# Fitting a nanobody to a helix and strand of dihydroneopterin aldolase

How does a binder hold a surface that mixes greasy side chains with charged ones? On 7,8-dihydroneopterin aldolase from Apibacter, the site in question pairs a helix bearing exposed phenylalanine and leucine with a neighbouring strand rich in lysine. A binder has to cover the nonpolar patches while leaving nearby polar groups with partners or access to water.

Target sequence: MEKIKLKNIRIYANHGCMAEEAKIGSFYLINLTVWMDLKMAGLSDNLTDTVNYGDLTNIIKAQMHKRSNLLENIAHRILFEINLQFPTINKAKISVEKINPPVNADLDTVKVTFKKKFN

Starting nanobody: QVQLQESGGGLVQAGGSLRLSCAASGSTSNIKAMGWYRQAPGKQRELVAAIFISGDIIYANSVKGRFTISRDNAANTVYLQMNSLKPEDTAVYYCNVDLLERGGDFYNYWGQGTQVTVSS

Backbone model:
């Protein structure tokens, strides 16, 4: 089964439950893979036979502007919105990576990765 | 394992209302979202509404303002209040729960489906 990958979408957002996180946001890296049948689009050269990657990026941007306390919540919401708008997608995998998170540890990023089968 | 028990479907006149319910039982502690999908004859199954454990709610544009999803956390039950029903709402409605298992994979559990028929 064929796939479309959106790699390293950079977004500034204010997720997290801390008051500082509402006031001073962080940079996020989003990676999305969607699986669907692309054989017809390859033969027909018709946009109706595939998913517009611009629409996928617009979903991610819109959901990232809605504040969540947990990275798990935003990742889960994005997967549901993709399912809602693109029933022809068979499954999707998303990672949401928060750069320089406010944790009591010396680390560069925190990343959550989820996969959901739509059918 | 999770078991889902649906109720509330039926035949209704256009403009009428129905309320669907779905009770989840079994290993329910890892449920992260509950929701409703529908499938009309010859069409793909589509998401209608979902409610997350966080309280966040998503609706399909075609049902916004007419349908309301809610959850009773104590009873692990999700409801879909369907008002101002239209013939295009005719479909089998499926309850769905998402569990987070196996290192980050969401597992779907599906109900048996309940028929909603809206006559003109």
């Amino acid at each position: 089964m064929e796939k479309i990958k959106l790699k390293n979408i950079r977004i500034y957002a204010n997720h997290g439950c801390m008051a500082e996180e509402a006031k001073i946001g962080s940079f996020y890296l989003i990676n999305l893979t969607v699986w669907m049948d692309l054989k017809m689009a390859g033969l027909s050269d018709n946009l109706t036979d595939t998913v517009n990657y611009g629409d996928l990026t617009n979903i991610i941007k819109a959901q990232m502007h809605k504040r969540s306390n947990l990275l798990e919540n935003i990742a889960h919401r994005i997967l549901f919105e993709i399912n809602l708008q693109f029933p022809t997608i068979n499954k999707a995998k998303i990672s949401v990576e928060k750069i320089n998170p406010p944790v009591n540890a010396d680390l560069d990023t925190v990343k959550v990765t989820f996969k959901k089968k739509f059918n | 394992q999770v078991q889902l028990q649906e109720s509330g479907g039926g035949l209704v006149q256009a403009g009428g209302s129905l309320r669907l319910s779905c009770a989840a039982s079994g290993s329910t502690s890892n449920i992260k979202a509950m929701g409703w999908y529908r499938q009309a004859p010859g069409k793909q199954r589509e998401l209608v509404a979902a409610i997350f454990i966080s309280g966040d709610i998503i609706y399909a544009n075609s049902v916004k303002g007419r349908f309301t999803i809610s959850r009773d956390n104590a009873a692990n039950t999700v409801y879909l209040q369907m008002n101002s029903l239209k013939p295009e709402d005719t479909a089998v409605y499926y309850c769905n729960v998402d569990l987070l298992e196996r290192g980050g994979d969401f597992y779907n559990y599906w109900g048996q489906g309940t028929q909603v028929t809206v006559s003109s």

All structures and binding changes described here come from computation, and none has been measured. Residues are numbered sequentially along each chain, not by an antibody scheme.

In the starting model, the binder's A33, L47, A50 and F52 gather around F80 on the target helix, while its CDR3 loop runs alongside the target strand from F114 to K117. Each mutant is made from, and compared with, the working design, meaning the best design so far.

## 1. F106->Y

F106->Y, in CDR3, is predicted to be deleterious. The binder's F106 lies between helix and strand, against target H76, L79, F114 and K116, and its backbone hydrogen bonds to that of target K115. Tyrosine adds a hydroxyl that may be awkward in this largely nonpolar niche, but the mutant has no reliable pose in which to check.

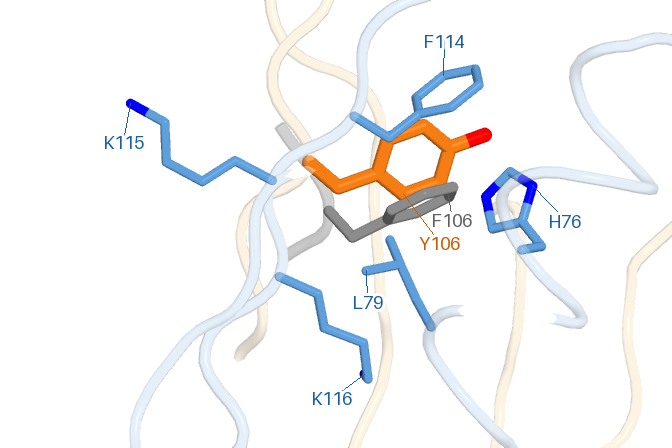
F106->Y near target H76, L79, F114, K115 and K116, with the old side chain gray, the new one orange and target residues blue. In every panel, a dashed line is a polar contact in that particular model; a bond that most other predictions lack is treated as absent in the text.

## 2. S54->G and D98->E

Together, S54->G and D98->E give a much poorer predicted binder. In CDR2, S54 hydrogen bonds to target N73. In CDR3, D98 hydrogen bonds to target H76, touches F80 and forms a salt bridge with K116. Glycine removes the serine hydroxyl, and glutamate pushes the charge farther out. Either could matter, and the model cannot place the mutant with confidence.

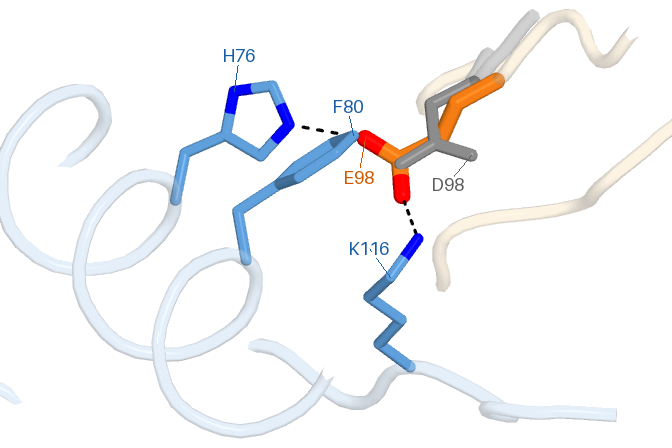
D98->E with target H76, F80 and K116.

## 3. F52->N

F52->N, in CDR2, is predicted to diminish binding sharply. The binder's F52 rests on H76, R77 and F80 of the target helix. Asparagine is small and polar, so it probably cannot replace the broad face of the ring. No dependable pose emerges.

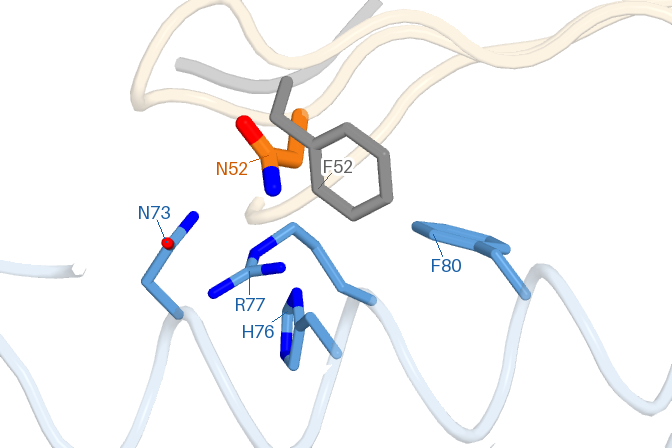
F52->N beside target N73, H76, R77 and F80.

## 4. F106->N

With F106->N, the mutant comes out behind in the prediction. Its pose is uncertain, but an amide would offer little to target L79 and F114, which the phenyl ring covers. As with tyrosine, the likely problem is polarity in a place suited to hydrocarbon.

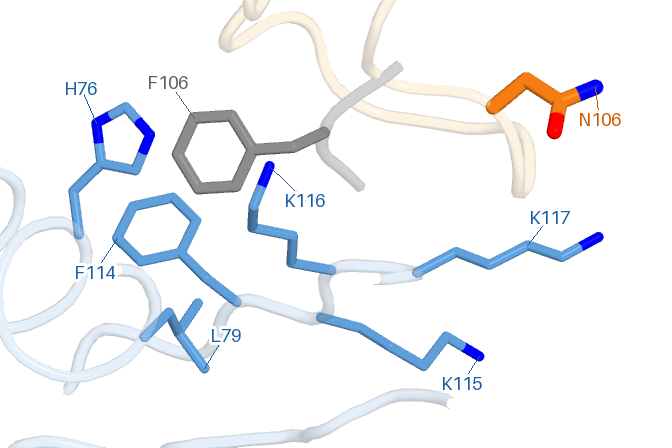
F106->N with target H76, L79 and F114 through K117, the mutant overlaid on the earlier design's pose.

## 5. S54->H and F106->Q

The mutant carrying S54->H and F106->Q is predicted to bind far more weakly. Histidine puts a bulky ring where the binder's serine meets target N73, and glutamine takes the aromatic ring out of the niche beside target L79 and F114. Without a trustworthy pose or separate mutants, the loss cannot be divided between them.

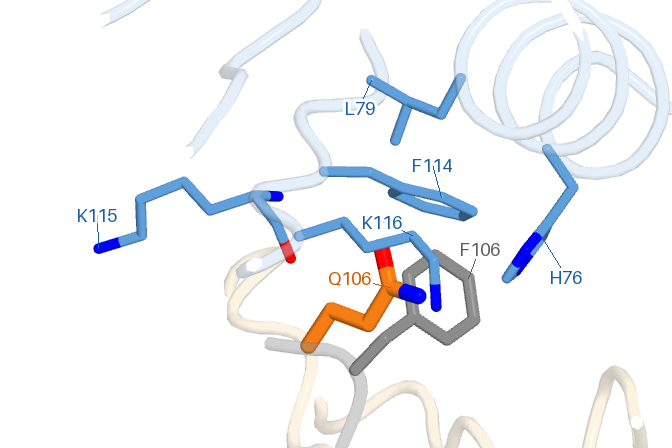
F106->Q among target H76, L79, F114, K115 and K116.

## 6. D98->K and G104->W

D98->K and G104->W, both in CDR3, are predicted to be neutral as a pair. The binder, however, adopts a different pose. Its K98 gives up the aspartate's links to target H76 and K116, lying instead against F80 and L84 and hydrogen bonding to N83. Where G104 paired with the backbone of target K115, W104 leans on K116 and makes a backbone hydrogen bond to it.

The new contacts seem to offset the old, so a neutral result can conceal a rearranged interface. The working design remains the starting nanobody.

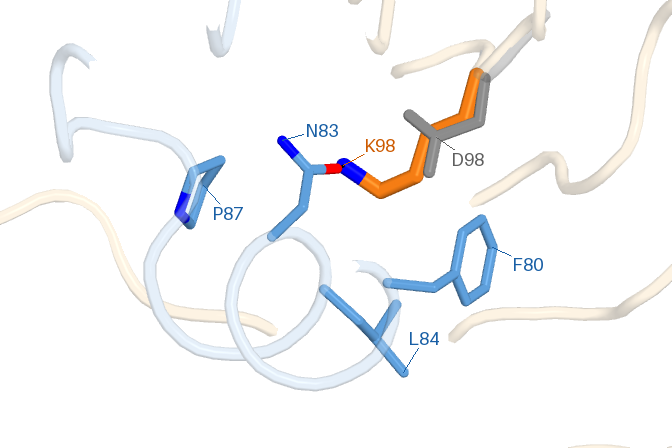
D98->K with target F80, N83, L84 and P87, the old binder overlaid on the new pose.

## 7. A33->G and S54->M

Combining A33->G with S54->M is predicted to be strongly deleterious. The methyl group of A33, in CDR1, touches target F80. Glycine removes it and makes the backbone more flexible, while methionine cannot reproduce the serine's hydrogen bond to target N73. Both are plausible costs, though the pose is too uncertain to confirm either.

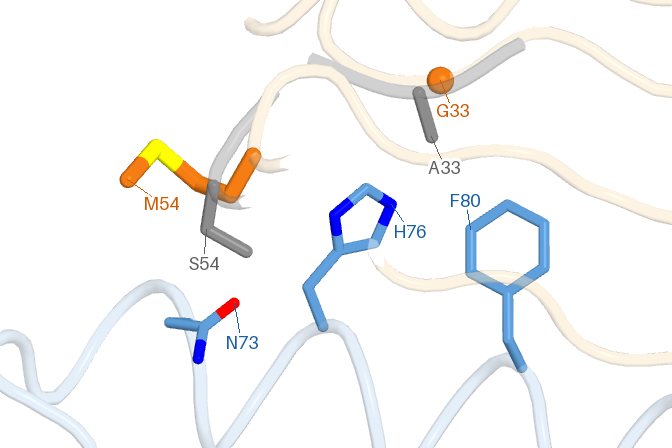
A33->G and S54->M near target N73, H76 and F80.

## 8. A50->F and F52->T

A50->F with F52->T falls far behind in the prediction. Both CDR2 residues originally contact target F80, and the edits roughly exchange their large and small side chains. A ring at binder position 50 may crowd F80, while threonine may leave target H76 and R77 uncovered. The model settles on no convincing arrangement.

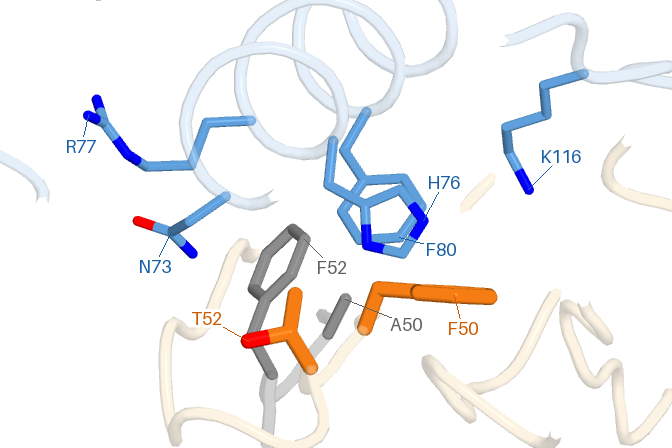
A50->F and F52->T with target N73, H76, R77, F80 and K116.

## 9. I58->L and L99->K

I58->L and L99->K together are predicted to boost binding. In CDR2, I58 only grazes target R77, F80, E81 and L84, whereas L58 settles against F80. Leucine branches one carbon farther from the backbone, which may let it meet the ring better. Position 99, in CDR3, has no lasting target contact as either leucine or lysine.

Other contacts adjust too. The binder's D98 now presses on target H76, F106 gains a backbone hydrogen bond with target K117, and N108 hydrogen bonds to target N83. Meanwhile, binder A33 and L47 leave target F80, and Y37 loses its bond to target N83. Neither edit is tested alone, so the credit belongs to the pair, and both enter the working design.

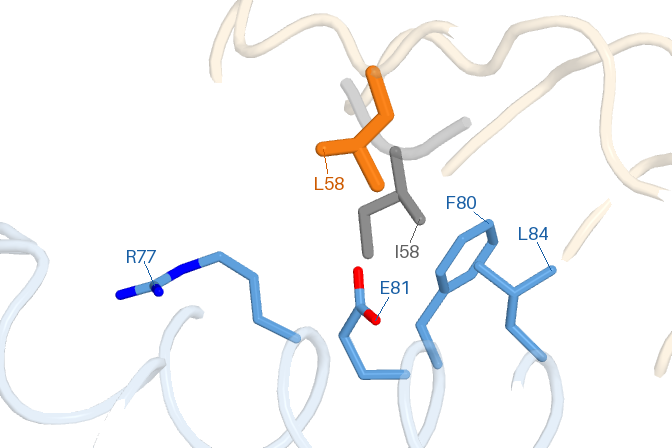
I58->L beside target R77, F80, E81 and L84.

## 10. K32->V and F106->Y

On the new working design, K32->V with F106->Y is a far poorer predicted binder, and its pose is unresolved. K32, in CDR1, just brushes target H76, so its contacts explain little. Tyrosine at binder position 106 is already unfavorable in mutant 1. The larger loss here could reflect the valine or the changed background.

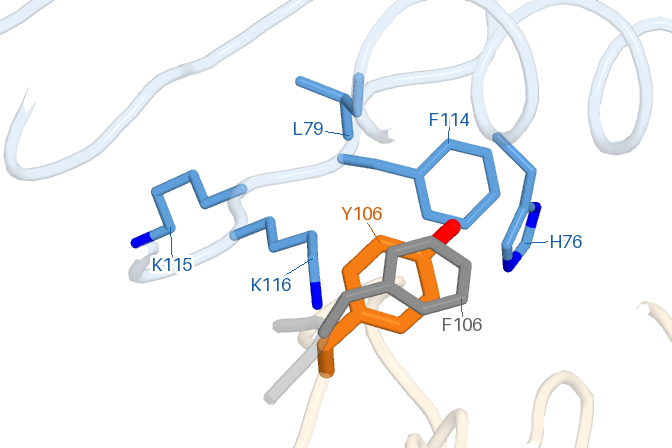
F106->Y with target H76, L79, F114, K115 and K116.

## 11. F52->L

F52->L is predicted to diminish binding. Leucine still reaches target H76, R77 and F80, and some starting contacts return: binder A33 with target F80, Y37 with N83, and S54 with N73. However, binder D98 loses both its hydrogen bond and its packing with target H76, and F106 loses its backbone bond to target K117.

The flat ring may therefore help seat the binder so that CDR3 engages fully. Touching the same residues does not guarantee the same fit.

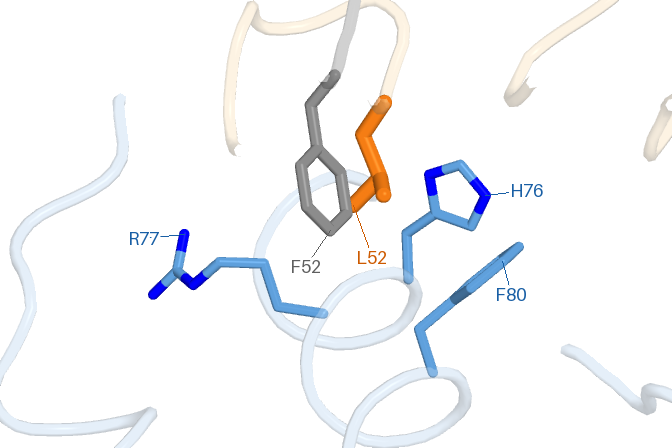
F52->L against target H76, R77 and F80.

## 12. F52->L and D98->N

Pairing F52->L with D98->N leaves predicted binding about unchanged. The pose shifts along the target helix: L52 now lies on F80 and L84, and N98 trades the aspartate's contacts with H76 and K116 for a hydrogen bond to N83 and packing on L84. Binder K32 reaches target F80, and Y37 meets target P87 and the backbone of L84. Binder L47, L100 and D105 lose hold of target L84, F114 and K115, respectively.

Compared with mutant 11, D98->N appears to make up for the leucine, perhaps by allowing this other seating. There is no net gain, and neither edit is kept.

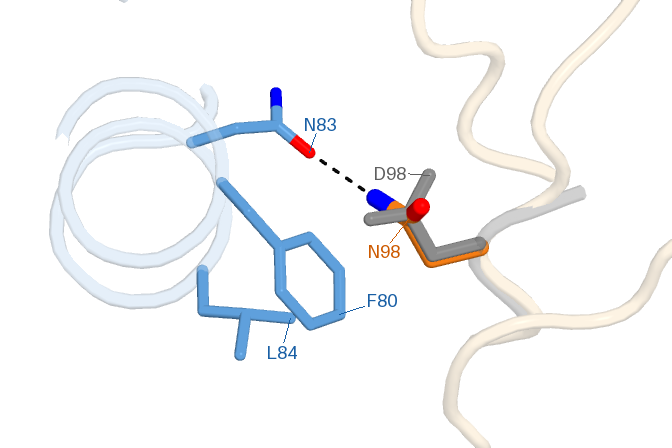
D98->N with target F80, N83 and L84, the old binder overlaid on the new pose.

## 13. F52->G

Predicted binding drops steeply with F52->G. Glycine leaves no side chain to cover target H76, R77 and F80, and the model finds no reliable placement for the binder. This fits the inference from asparagine and leucine that the position benefits from a large nonpolar face.

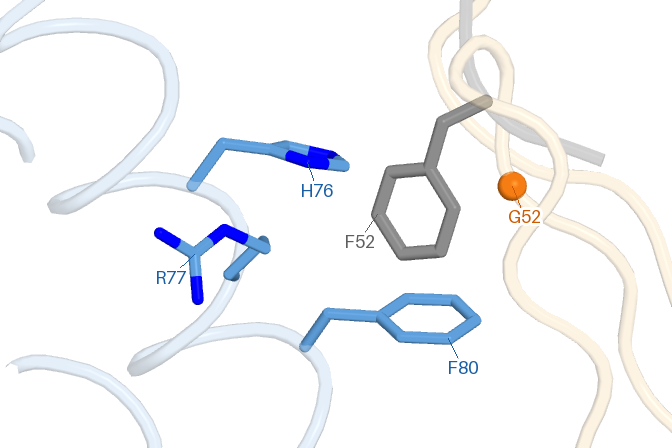
F52->G near target H76, R77 and F80.

## 14. D105->E

D105->E, in CDR3, is predicted to be beneficial. Both aspartate and glutamate lie against target K115, so the contacts alone do not explain the gain. The extra methylene might fit better along the lysine or bring the negative charge to a better distance, though no salt bridge is modelled. E105 joins L58 and K99 in the working design.

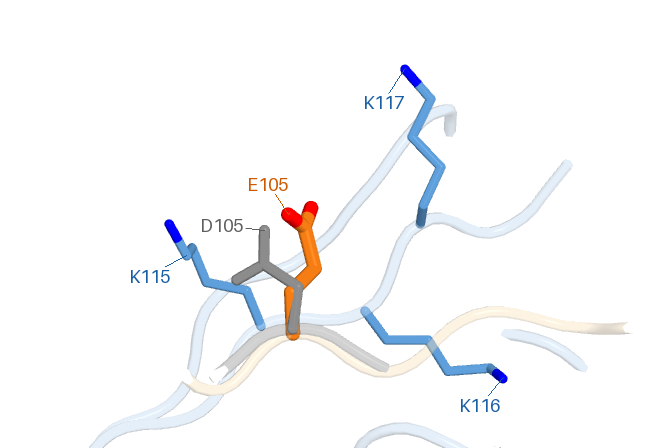
D105->E alongside target K115, K116 and K117.

## 15. F52->L

With E105 in place, F52->L is predicted to bind much more weakly. The working design's F52 rests on target H76 and F80, and leucine touches these plus R77. As in mutant 11, binder A33, Y37 and S54 regain their contacts with the helix, while D98 parts from target H76 and F106 loses its bond to target K117. The repeated pattern suggests that those CDR3 contacts are worth more than the ones recovered.

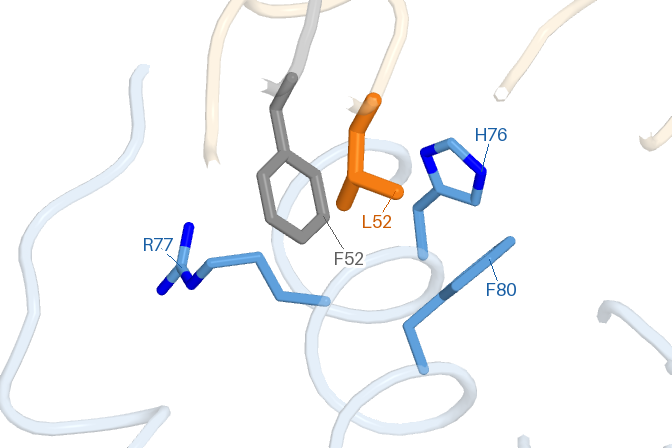
F52->L with target H76, R77 and F80.

## 16. F52->L and F106->Y

The combination of F52->L and F106->Y is predicted to be highly deleterious. In a shifted pose, L52 touches target H76, R77 and F80. Y106 keeps only target H76 and F114, losing L79, K116 and the backbone bonds to K115 and K117. Binder D98 also leaves target H76, and L100 leaves target F114.

New contacts from binder A33, Y37 and E46 to target F80, N83 and P87 apparently do not compensate. F52->L alone already costs a great deal, so the tyrosine's share is unclear.

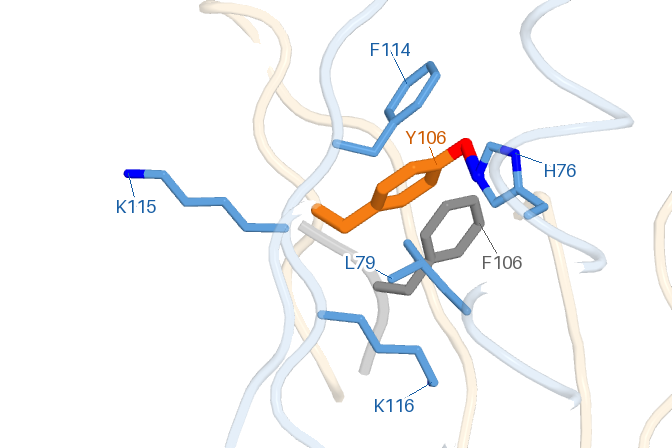
F106->Y near target H76, L79, F114, K115 and K116.

## 17. F106->Y

By itself on this working design, F106->Y is a poorer predicted binder. Tyrosine preserves the packing on target H76, L79, F114 and K116, as well as the backbone bonds to K115 and K117. The contact lost is the packing of binder D98 on target H76. The hydroxyl gains no hydrogen bond to the target, so the penalty may come from partly burying it or from nudging its neighbours.

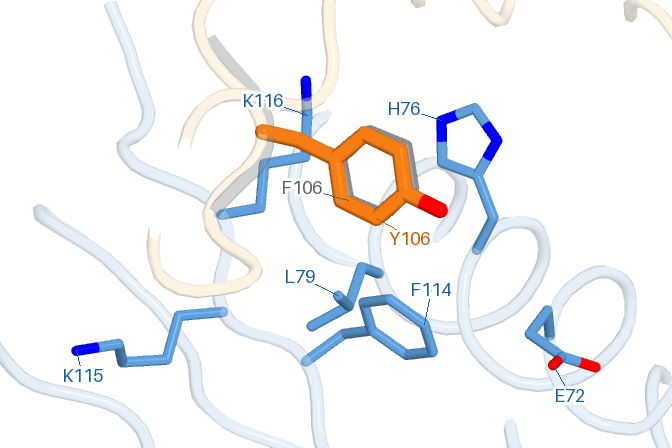
F106->Y with target E72, H76, L79, F114, K115 and K116.

## 18. K32->V and F52->L

K32->V together with F52->L comes out far behind in the prediction, with no credible pose. The binder loses the ring that covers target H76 and F80, along with a lysine that only skims H76. The leucine could account for a loss this large, so the valine's own effect remains unknown.

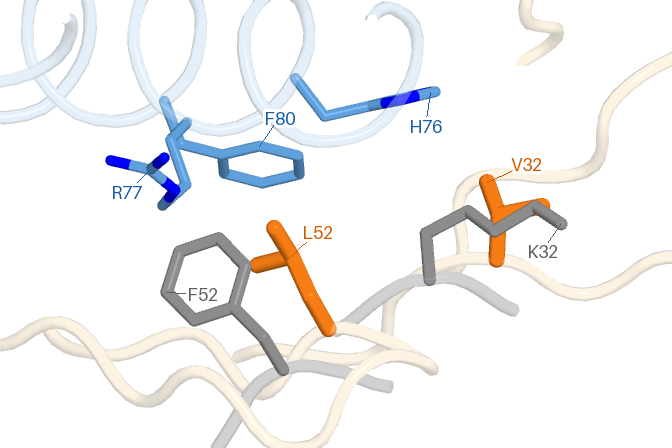
K32->V and F52->L near target H76, R77 and F80.

## The resulting design

The best design is mutant 14, which carries I58->L, L99->K and D105->E. It is predicted to bind far more tightly than the starting nanobody, and its interface is modelled with confidence.

Final sequence: QVQLQESGGGLVQAGGSLRLSCAASGSTSNIKAMGWYRQAPGKQRELVAAIFISGDILYANSVKGRFTISRDNAANTVYLQMNSLKPEDTAVYYCNVDKLERGGEFYNYWGQGTQVTVSS

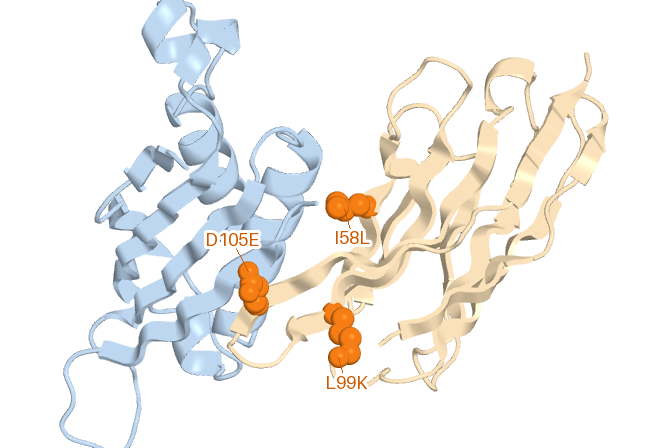
The whole final complex, with the target pale blue, the binder pale orange and side chains that differ from the start as orange spheres.

## What this target wants

On the helix, the predictions favor nonpolar cover for target F80 and L84, supplied by binder L47, A50, F52 and L58. Phenylalanine is the preferred residue tested at position 52, where it spans target H76 and F80. Leucine at 58 is favored in company with lysine at 99.

Along the strand, they favor phenylalanine at binder position 106, tucked against target H76, L79, F114 and K116, with L100 also covering F114. The backbones of binder G104 and F106 pair with target K115, and F106 also pairs with K117. Glutamate is preferred to aspartate at 105, beside target K115, and Y107 lies against target K117. Binder D98 links target H76 and K116, while N108 hydrogen bonds to target N83, K116 and the backbone of F118.

The predictions argue against shrinking binder F52 or putting a polar group at 106, even a single hydroxyl. Lysine or asparagine at 98 appears only in mutants that change pose without improving. Edits at binder positions 32, 33, 50 and 54 fare badly but always come in pairs, so their individual preferences remain open.